The target was the KH-like domain of the GTPase Der from Polaromonas sp.

Target sequence (residues cited without a prefix): RKMSTPVLTRLLLEAVQFQQPQRSGMFRPKMRYAHQGGMNPPIIIIHGNSLEHVTEAYKRYLEGRFRKEFDLVGTPMRIQMKSSH

Starting antibody Fv (heavy chain H: and light chain L:, each numbered sequentially): VH: EVQLVQSGAEVKKPGASVKVSCKASGYTLTDYIIHWVRQAPGQGLEWIGGIDPAFGGTKYRQKFQGRVTMTADTSTSTVYMELSSLRSEDTAVYYCARRPLLGLSSAANFALDVWGQGTLVTVSS VL: DVQVTQSPSSLSASVGDRVTITCRSSQSLSDDDELNALSWYLHKPGKAPQLLIYEASKRASGVPDRFSGSGSGTDFTLTISSLQPEDFATYYCMQSLVLPYTFGQGTKVEIK

This is the structural model for those sequences.
């Protein structure tokens, strides 16, 4: 399934507004945008800062949101984090 | 039939709290974000906040932060909005409304497609 | 926060008239080329608001053809091509680009 960068980013930012990622010490992960990195299985690539500090629990939260939003329940899907400096 | 059915009108004194319910039927509550909107007499529509029932996350408009709490009970398909420290300017009709998911074939993307009937809350001394 | 402003605040019209209401946003509500995060609602006293238009230009299910929406970026328009008796109501635009969602102040369409 093809998912556009503007749509994915809008959904990501909404999801973050409803539930912020946990701080890790003095670092709060910041998510800036998302795009599709693959189709079989779907891969959603999230770019931002300090993303190495995102918990597995938070990744599962985002994964669940995207599956529901795109009617992909029961479909393998992956989220990859790409941190910048 | 998709419906959001709200609890009945309330009369409260200043300083009290009110808890309004919004029961979803005809669809799965956890598949939609629920938003709350109010209209005071002679005024326009004002967004209060929203809740993601699947995960329990909430976001409130800043002016209500600290006075509003939104919760969901998935076992009864019901969301609640509680507003505390009521003032006379909180007199309004309170609505719940849902945002459909983008993957649904009939989705009204990023809009509020189904609204509850409204709950009048009157705050008077 | 993103603000939206409607114009006019009210208008008087007769059945059969063409009515145009504008909504202006403090920020662009358009993504690169696809979604406009703007919707229009009809509201009558004592009733729940009713979604008319989503994504700036798409009619909600059951909404008559006389309602149309247009615009992109910061400027949006709701048009009622031939006003009917049931269309006398207050109309609101809403931006949904980012929380908090915000409504225009409303446009009351009254019988002349």
């Amino acid at each position: 399934r093809k998912m556009s960068t503007p749509v994915l980013t809008r959904l990501l930012l909404e999801a973050v507004q409803f539930q912020q990622p946990q701080r890790s010490g003095m670092f709060r992960p910041k998510m800036r945008y998302a795009h599709q990195g693959g189709m079989n299985p779907p891969i959603i690539i999230i770019h931002g800062n300090s993303l190495e500090h995102v918990t597995e629990a938070y990744k599962r939260y985002l994964e669940g949101r995207f599956r529901k939003e795109f009617d992909l329940v029961g479909t393998p899907m992956r989220i990859q984090m790409k941190s910048s400096h | 039939e998709v419906q959001l059915v709200q609890s009945g009108a309330e009369v409260k004194k200043p300083g009290a709290s009110v808890k309004v319910s919004c029961k979803a039927s005809g669809y799965t509550l956890t598949d939609y974000i629920i938003h709350w909107v109010r209209q005071a007499p002679g005024q326009g529509l004002e967004w209060i906040g929203g809740i993601d029932p699947a995960f329990g996350g909430t976001k409130y408009r800043q002016k209500f932060q600290g006075r509003v709490t939104m919760t969901a009970d998935t076992s009864t398909s019901t969301v609640y909005m509680e507003l505390s420290s009521l003032r006379s300017e909180d007199t309004a009709v309170y609505y719940c409304a849902r945002r459909p998911l983008l993957g649904l074939s009939s989705a009204a993307n990023f809009a509020l497609d189904v609204w509850g009937q409204g709950t009048l809350v009157t705050v008077s001394s | 926060d993103v603000q939206v402003t409607q114009s006019p605040s009210s208008l008087s019209a007769s059945v059969g008239d063409r009515v145009t209401i504008t909504c202006r946003s403090s920020q662009s509500l358009s993504d690169d080329d696809e979604l406009n995060a703007l919707s229009w609602y009809l509201h009558k006293p004592g009733k729940a608001p009713q979604l008319l238009i989503y994504e700036a230009s798409k009619r909600a299910s059951g909404v008559p053809d006389r309602f149309s929406g247009s615009g992109s970026g910061t400027d949006f328009t709701l048009t009622i091509s031939s006003l009917q008796p049931e269309d006398f109501a207050t109309y609101y635009c809403m931006q949904s680009l980012v929380l908090p969602y915000t409504f225009g102040q409303g446009t009351k369409v009254e019988i002349k």

All structures and binding effects described here were computed, and none was tested by experiment.

The first design introduced H:G50F/H:K59S/L:A37W into the starting antibody, which served as the initial reference. In CDR-H2, H:K59 lay against F18 and H:G50 grazed it, while L:A37 in CDR-L1 just reached R10. Predicted affinity was essentially unchanged, and the reference was kept. The pose shifted, with H:S59 hydrogen-bonding to Q17 and L:W37 resting on R10. These gains may have been offset as H:I33 left F18 and H:F55 left Y61.

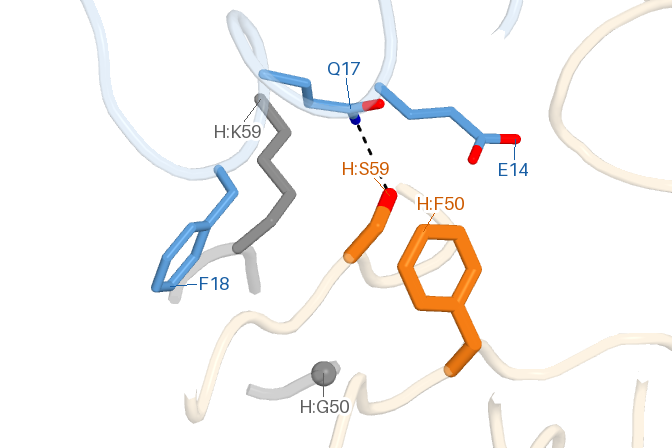
H:K59S/H:G50F near E14, Q17 and F18, with old side chains gray, new ones orange and target residues blue. Only one of the repeated predictions is pictured each time, with dashes for its possible hydrogen bonds; a bond that most other predictions lack is treated as absent in the text.

The substitution H:L104V shortened a CDR-H3 residue that had no persistent contact with the target. This design came out slightly ahead in the prediction and became the reference. Valine made no lasting contact either, and the backbone hydrogen bond between H:T30 and K68 disappeared, so the contacts did not explain the gain.

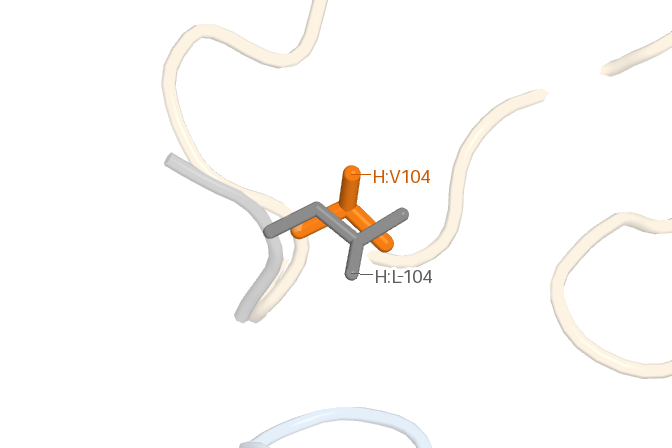
H:L104V, with no target residue near enough to be drawn.

H:R99K/H:L101K placed two lysines in CDR-H3. H:R99 had formed salt bridges with E14 and E69, despite the nearby positive charge of R65, and H:L101 had rested against K68 and E69. The predicted effect was strongly negative, and the pair was discarded. No reliable pose emerged. Lysine may have been unable to span two carboxylates as the broad guanidinium group did, or the added charge may have repelled K68.

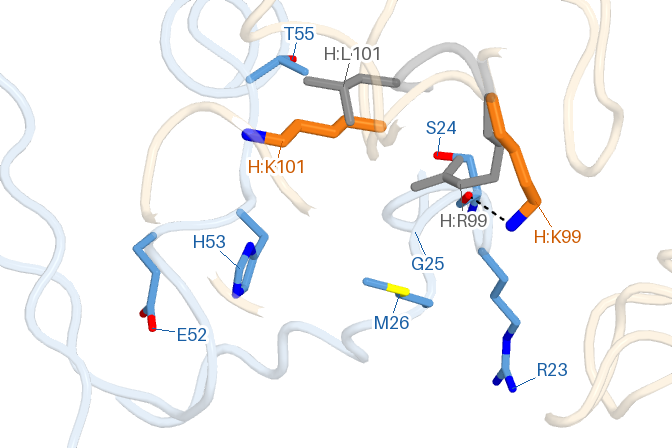
H:R99K/H:L101K near R23, M26, E52 and H53, with the old binder superimposed on the new pose.

Next came H:L102G/L:E34G/L:L35N. H:L102 had touched L11 and made a backbone hydrogen bond to E69, L:L35 had brushed V7 and R10, and L:E34 had no regular partner. The modelled interface was about as good as before, and the reference stood. H:G102 only skimmed K68, E69 and D71, and H:F55 lost G64 and R65, but new backbone hydrogen bonds from H:T30 to R65 and K68 possibly compensated.

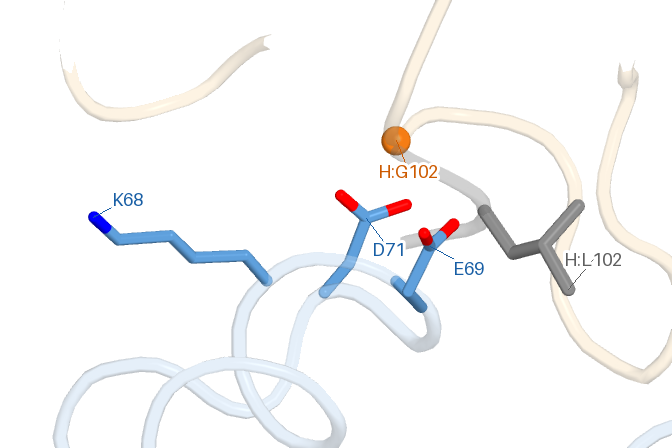
H:L102G near K68, E69 and D71, with the old binder superimposed on the new pose.

L:A37S added a hydroxyl where alanine had lightly touched R10. The predicted effect was neutral, and the substitution was not retained. Serine also stayed at the margin of R10. That arginine gained a backbone hydrogen bond with L:S96 but lost its salt bridge to L:D31, apparently an even exchange.

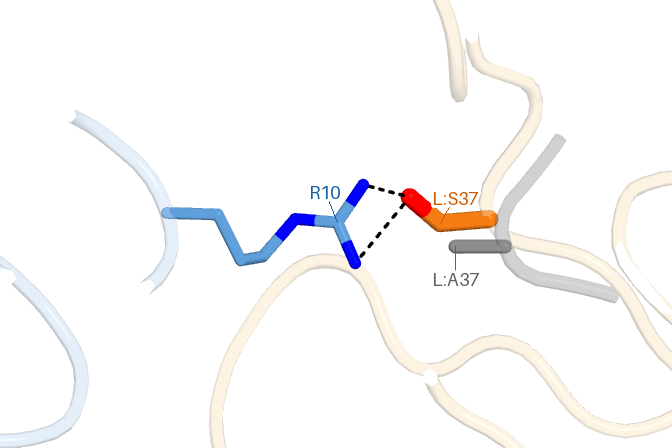
L:A37S beside R10.

In H:G50L/H:G57F/L:L97E, two CDR-H2 glycines at the edge of F18 acquired bulky side chains, and a CDR-L3 leucine grazing R10 became acidic. Predicted affinity fell sharply, and the design was dropped. The antibody adopted a different pose, in which both new heavy-chain residues touched F18, H:F57 also reached R65, K68 and E69, and L:E97 paired with R28. The added bulk or charge may have been incompatible with the original arrangement.

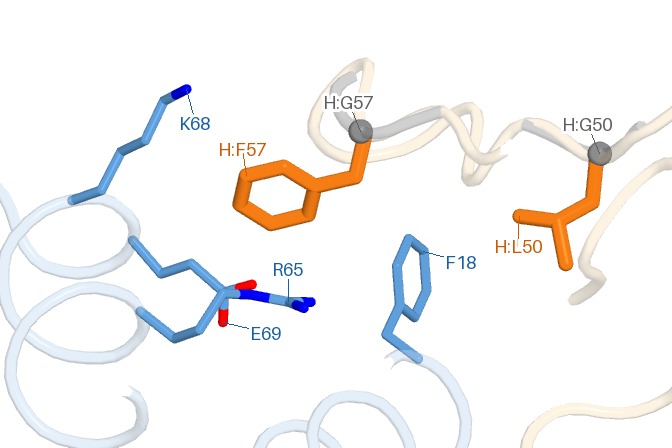
H:G57F/H:G50L near F18, R65, K68 and E69, with the old binder superimposed on the new pose.

L:L99T altered a CDR-L3 leucine that lay against Q17 and F18 and made a backbone hydrogen bond to Q17. This single substitution was predicted to destabilize the complex severely and was rejected. The antibody could no longer be placed with confidence. Threonine, shorter and branched close to the backbone, probably could not cover the same surface.

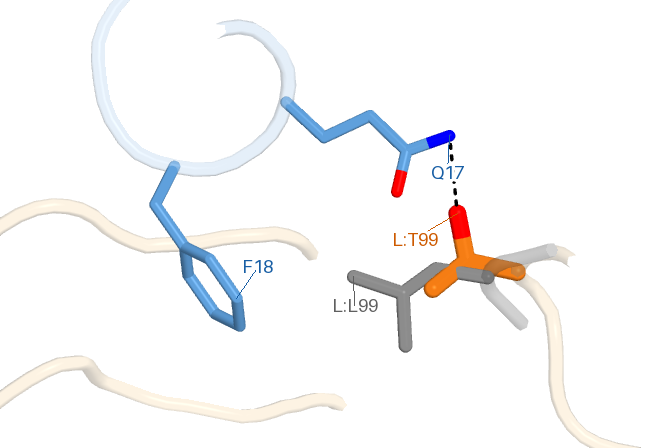
L:L99T beside Q17 and F18.

H:G57F/H:F110D enlarged a glycine bordering F18 and replaced a CDR-H3 ring that lay on R10. The modelled interface deteriorated, so the reference remained. H:F57 touched F18, Q19 and Y61, and H:D110 formed a salt bridge with R10. However, F18 lost its contacts with H:I33 and H:T58, and R10 lost L:D31, suggesting that the new interactions displaced established ones.

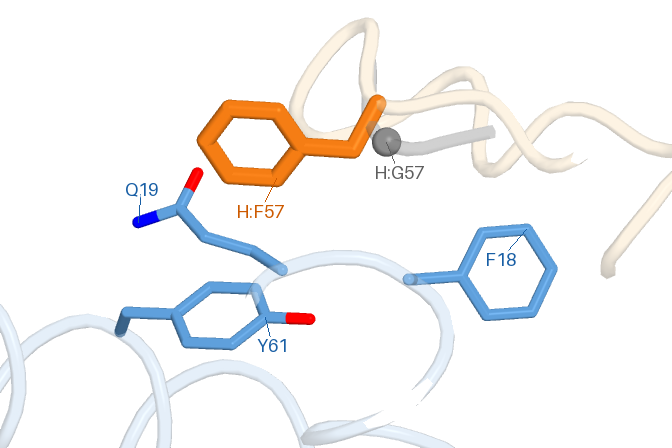
H:G57F among F18, Q19 and Y61.

Both substitutions in H:I51W/H:F55H lay in CDR-H2, where H:I51 had scarcely reached F18 and H:F55 had covered the helical residues Y61, G64 and R65. The design came out level in the prediction and was set aside. Of those three partners, histidine kept only Y61, while tryptophan remained peripheral. New packing of H:D52 on R65 and H:A54 on Y61 may have made up for the smaller ring.

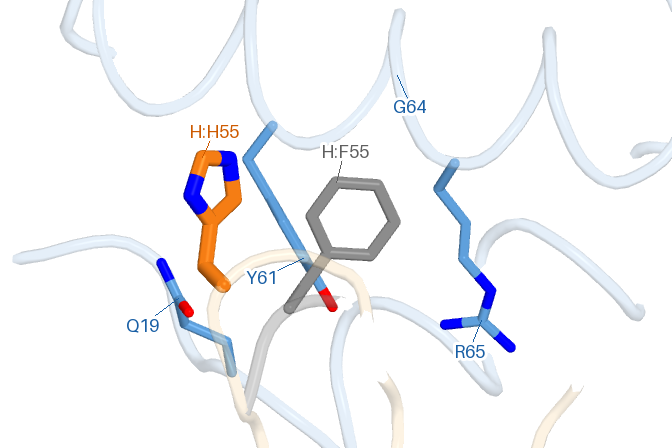
H:F55H near Q19, Y61, G64 and R65.

L:L99Q again replaced the leucine contacting Q17 and F18. Predicted affinity hardly moved, and the reference was unchanged. Glutamine lay against both residues, although the backbone hydrogen bond to Q17 was lost. Taken with the threonine result, this suggested that reach and shape mattered more here than strict hydrophobicity.

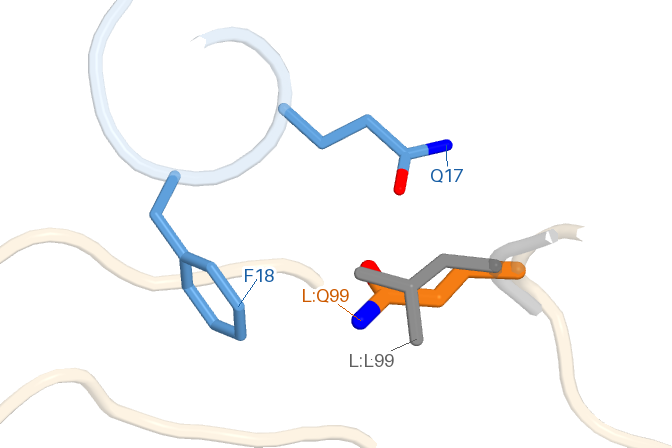
L:L99Q beside Q17 and F18.

H:L102P/H:G103F changed adjacent CDR-H3 residues that both hydrogen-bonded to E69 through the backbone, with the leucine also touching L11. The pair was predicted to leave the stability of the complex much the same and was not adopted. Proline contacted V7, L11 and E69, and phenylalanine V7 and F70, but neither retained its hydrogen bond. Extra nonpolar contact seemed to balance the lost bonding, which at H:P102 may have reflected proline's lack of an amide hydrogen.

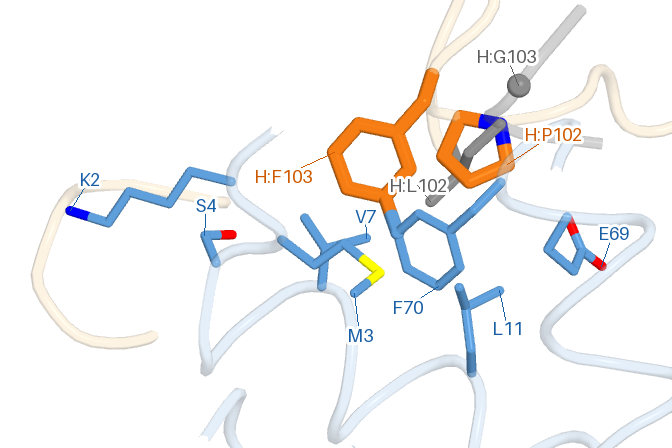
H:G103F/H:L102P near V7, L11, E69 and F70.

H:H35Y/H:R99H/L:L97D replaced the arginine bridging E14 and E69, along with H:H35 at the fringe of F18 and L:L97 at the fringe of R10. The design came out far behind in the prediction and was abandoned. It yielded no dependable pose. Histidine is short and mostly uncharged, making loss of the salt bridges a plausible cause, though the other substitutions could have contributed.

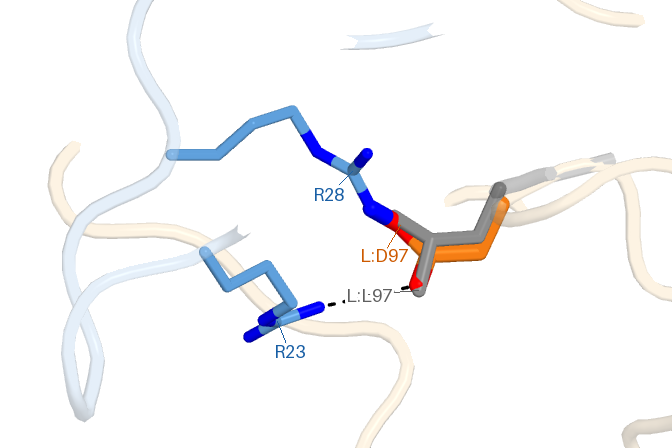
L:L97D near R23 and R28, with the old binder superimposed on the new pose.

H:R99K/H:L101A combined lysine at that bridging position with alanine in place of the leucine on K68 and E69. Predicted affinity fell steeply, and the reference was retained. The binding mode was again uncertain. Since H:A101 was uncharged, repulsion at that position could not explain this result. Loss of H:R99 was the common factor in three such designs, although it was never tested alone.

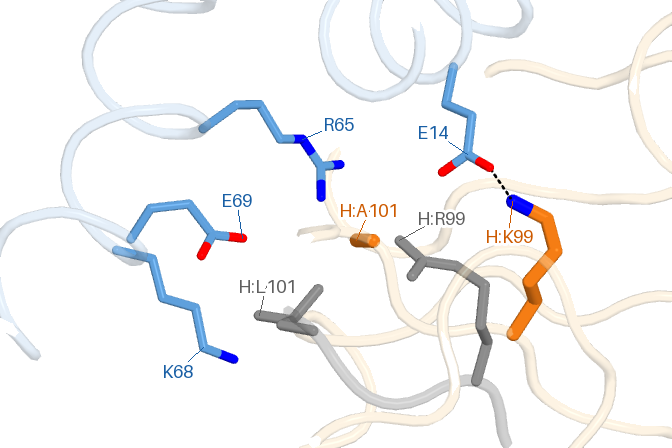
H:R99K/H:L101A near E14, R65, K68 and E69.

H:G103A/H:A107G/L:A37S made three small changes. H:G103 had shared a main-chain hydrogen bond with E69, H:A107 had no stable contact, and L:A37 had grazed R10. The modelled interface improved, and this design became the reference. H:A103 preserved the bond and touched D71, L:S37 hydrogen-bonded to R10, and H:G107 remained free of the target. Elsewhere, H:L102 reached F70 and H:K59 reached Q17. Because L:A37S alone had been neutral, the gain probably required one or both CDR-H3 substitutions.

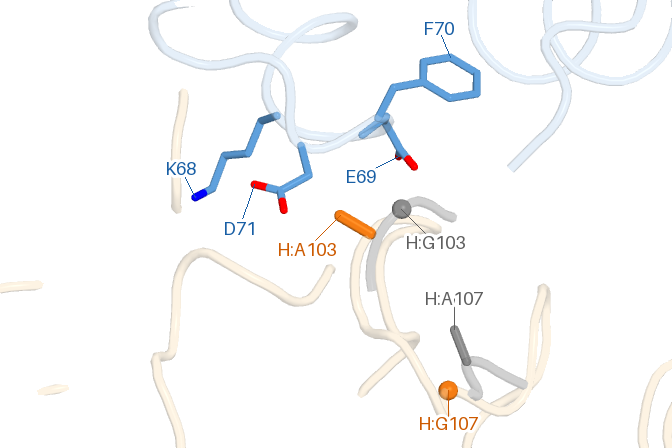
H:G103A/H:A107G near K68, E69, F70 and D71.

H:D52Y/L:D31G/L:V98H removed two aspartates and a valine. H:D52 had touched F18 and formed a salt bridge with R65, L:D31 had rested on P6, and L:V98 had skimmed Q17. A large negative effect was predicted, and the design was discarded. Tyrosine contacted and hydrogen-bonded to R65 but could not balance its charge, L:G31 left P6, and L:H98 remained marginal. The lost charge pairing was one likely contributor, alongside the broken bond between H:T58 and F18.

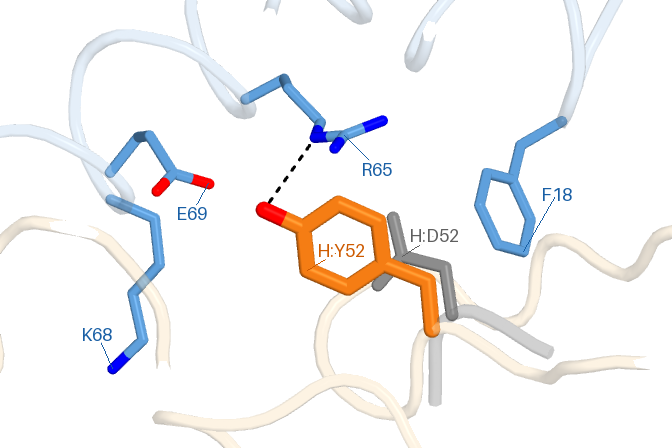
H:D52Y near F18, R65, K68 and E69.

H:I33Y/H:L102A enlarged a CDR-H1 residue lying on F18 and trimmed the leucine that touched L11 and F70 and bonded to E69. Predicted affinity rose, and both substitutions entered the reference. H:Y33 spanned E14, F18 and R65 and hydrogen-bonded to R65. H:A102 sat against E69 and F70, adding a main-chain hydrogen bond with E69. The polar aromatic plausibly suited its mixed surroundings, while alanine may have let the loop approach more closely.

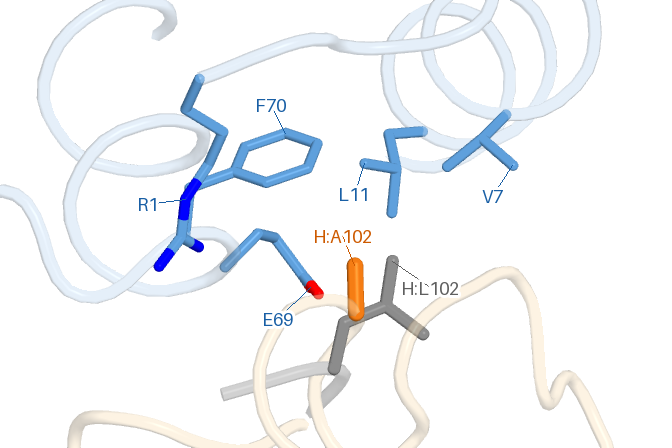
H:L102A near R1, V7, L11, E69 and F70.

H:D31Y/L:S96Q replaced a CDR-H1 aspartate that paired with K68 and a CDR-L3 serine, which made backbone hydrogen bonds to R65 and R10, respectively. No appreciable change was predicted, and the reference stayed. Both bonds survived, as main-chain interactions often do. Tyrosine lay against K68 and V73, perhaps compensating for the missing salt bridge.

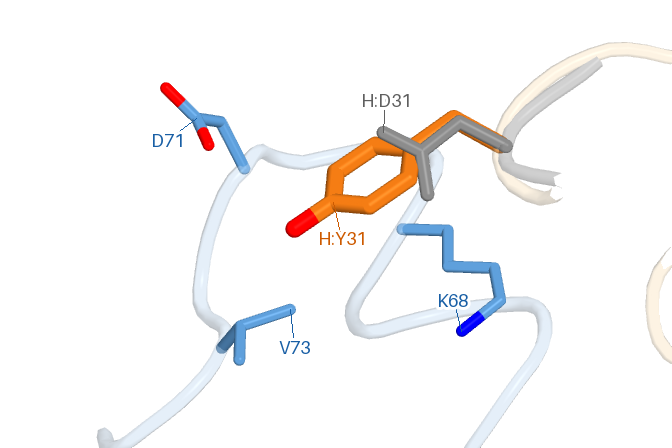
H:D31Y near K68, D71 and V73.

H:Y33I/L:L35N restored isoleucine where tyrosine had engaged E14, F18 and R65, and replaced a leucine now resting on P6 and R10. The pair was predicted to destabilize the complex and was not kept. Isoleucine retained E14 and F18 but not R65, which also lost H:D52 and H:F55, and asparagine made no lasting contact. L:L35N had earlier appeared in a neutral design, which pointed toward the lost tyrosine as the cause without proving it.

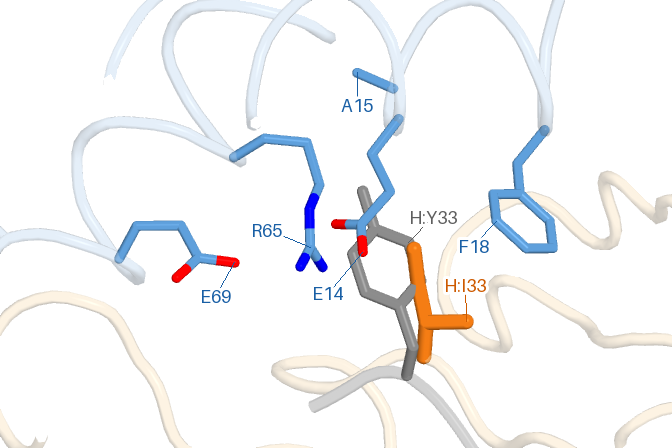
H:Y33I near E14, A15, F18, R65 and E69.

The best design overall carried H:I33Y/H:L102A/H:G103A/H:L104V/H:A107G/L:A37S. It came out far ahead of the starting antibody in the prediction, with a confidently modelled interface.

Final sequence: VH: EVQLVQSGAEVKKPGASVKVSCKASGYTLTDYYIHWVRQAPGQGLEWIGGIDPAFGGTKYRQKFQGRVTMTADTSTSTVYMELSSLRSEDTAVYYCARRPLAAVSSGANFALDVWGQGTLVTVSS VL: DVQVTQSPSSLSASVGDRVTITCRSSQSLSDDDELNSLSWYLHKPGKAPQLLIYEASKRASGVPDRFSGSGSGTDFTLTISSLQPEDFATYYCMQSLVLPYTFGQGTKVEIK

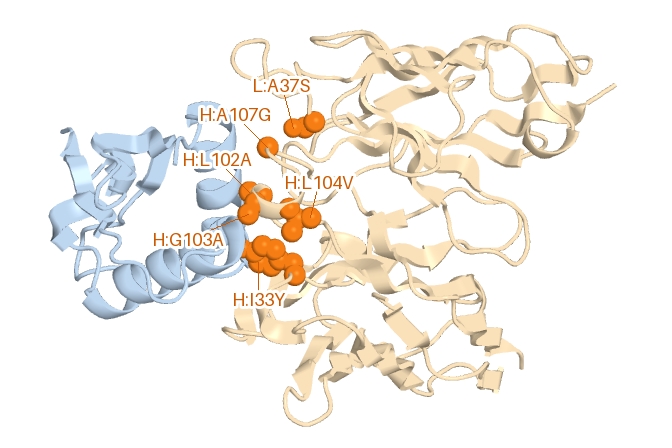
The final complex, with the target pale blue, the binder pale orange and side chains differing from the start as orange spheres.

The predictions favored a binder that matched the charges on the target's helices: arginine at H:99 between E14 and E69, and aspartate at H:52 opposite R65. Around F18, they favored tyrosine at H:33, which also engaged R65, and a side chain with the reach of leucine or glutamine at L:99. Alanines at H:102 and H:103 suited backbone bonding to E69 and contact with F70. The ring of H:F55 covered the helix from Y61 to K68, while R10 was held by nonpolar contact from H:F110 and polar bonds from L:D31 and L:S37.

The changes to avoid, by these predictions, were threonine at L:99 and combinations that removed H:R99 or H:D52 or placed phenylalanine at H:57. New contacts often came at the expense of existing ones, and the favored designs left the central salt bridges intact.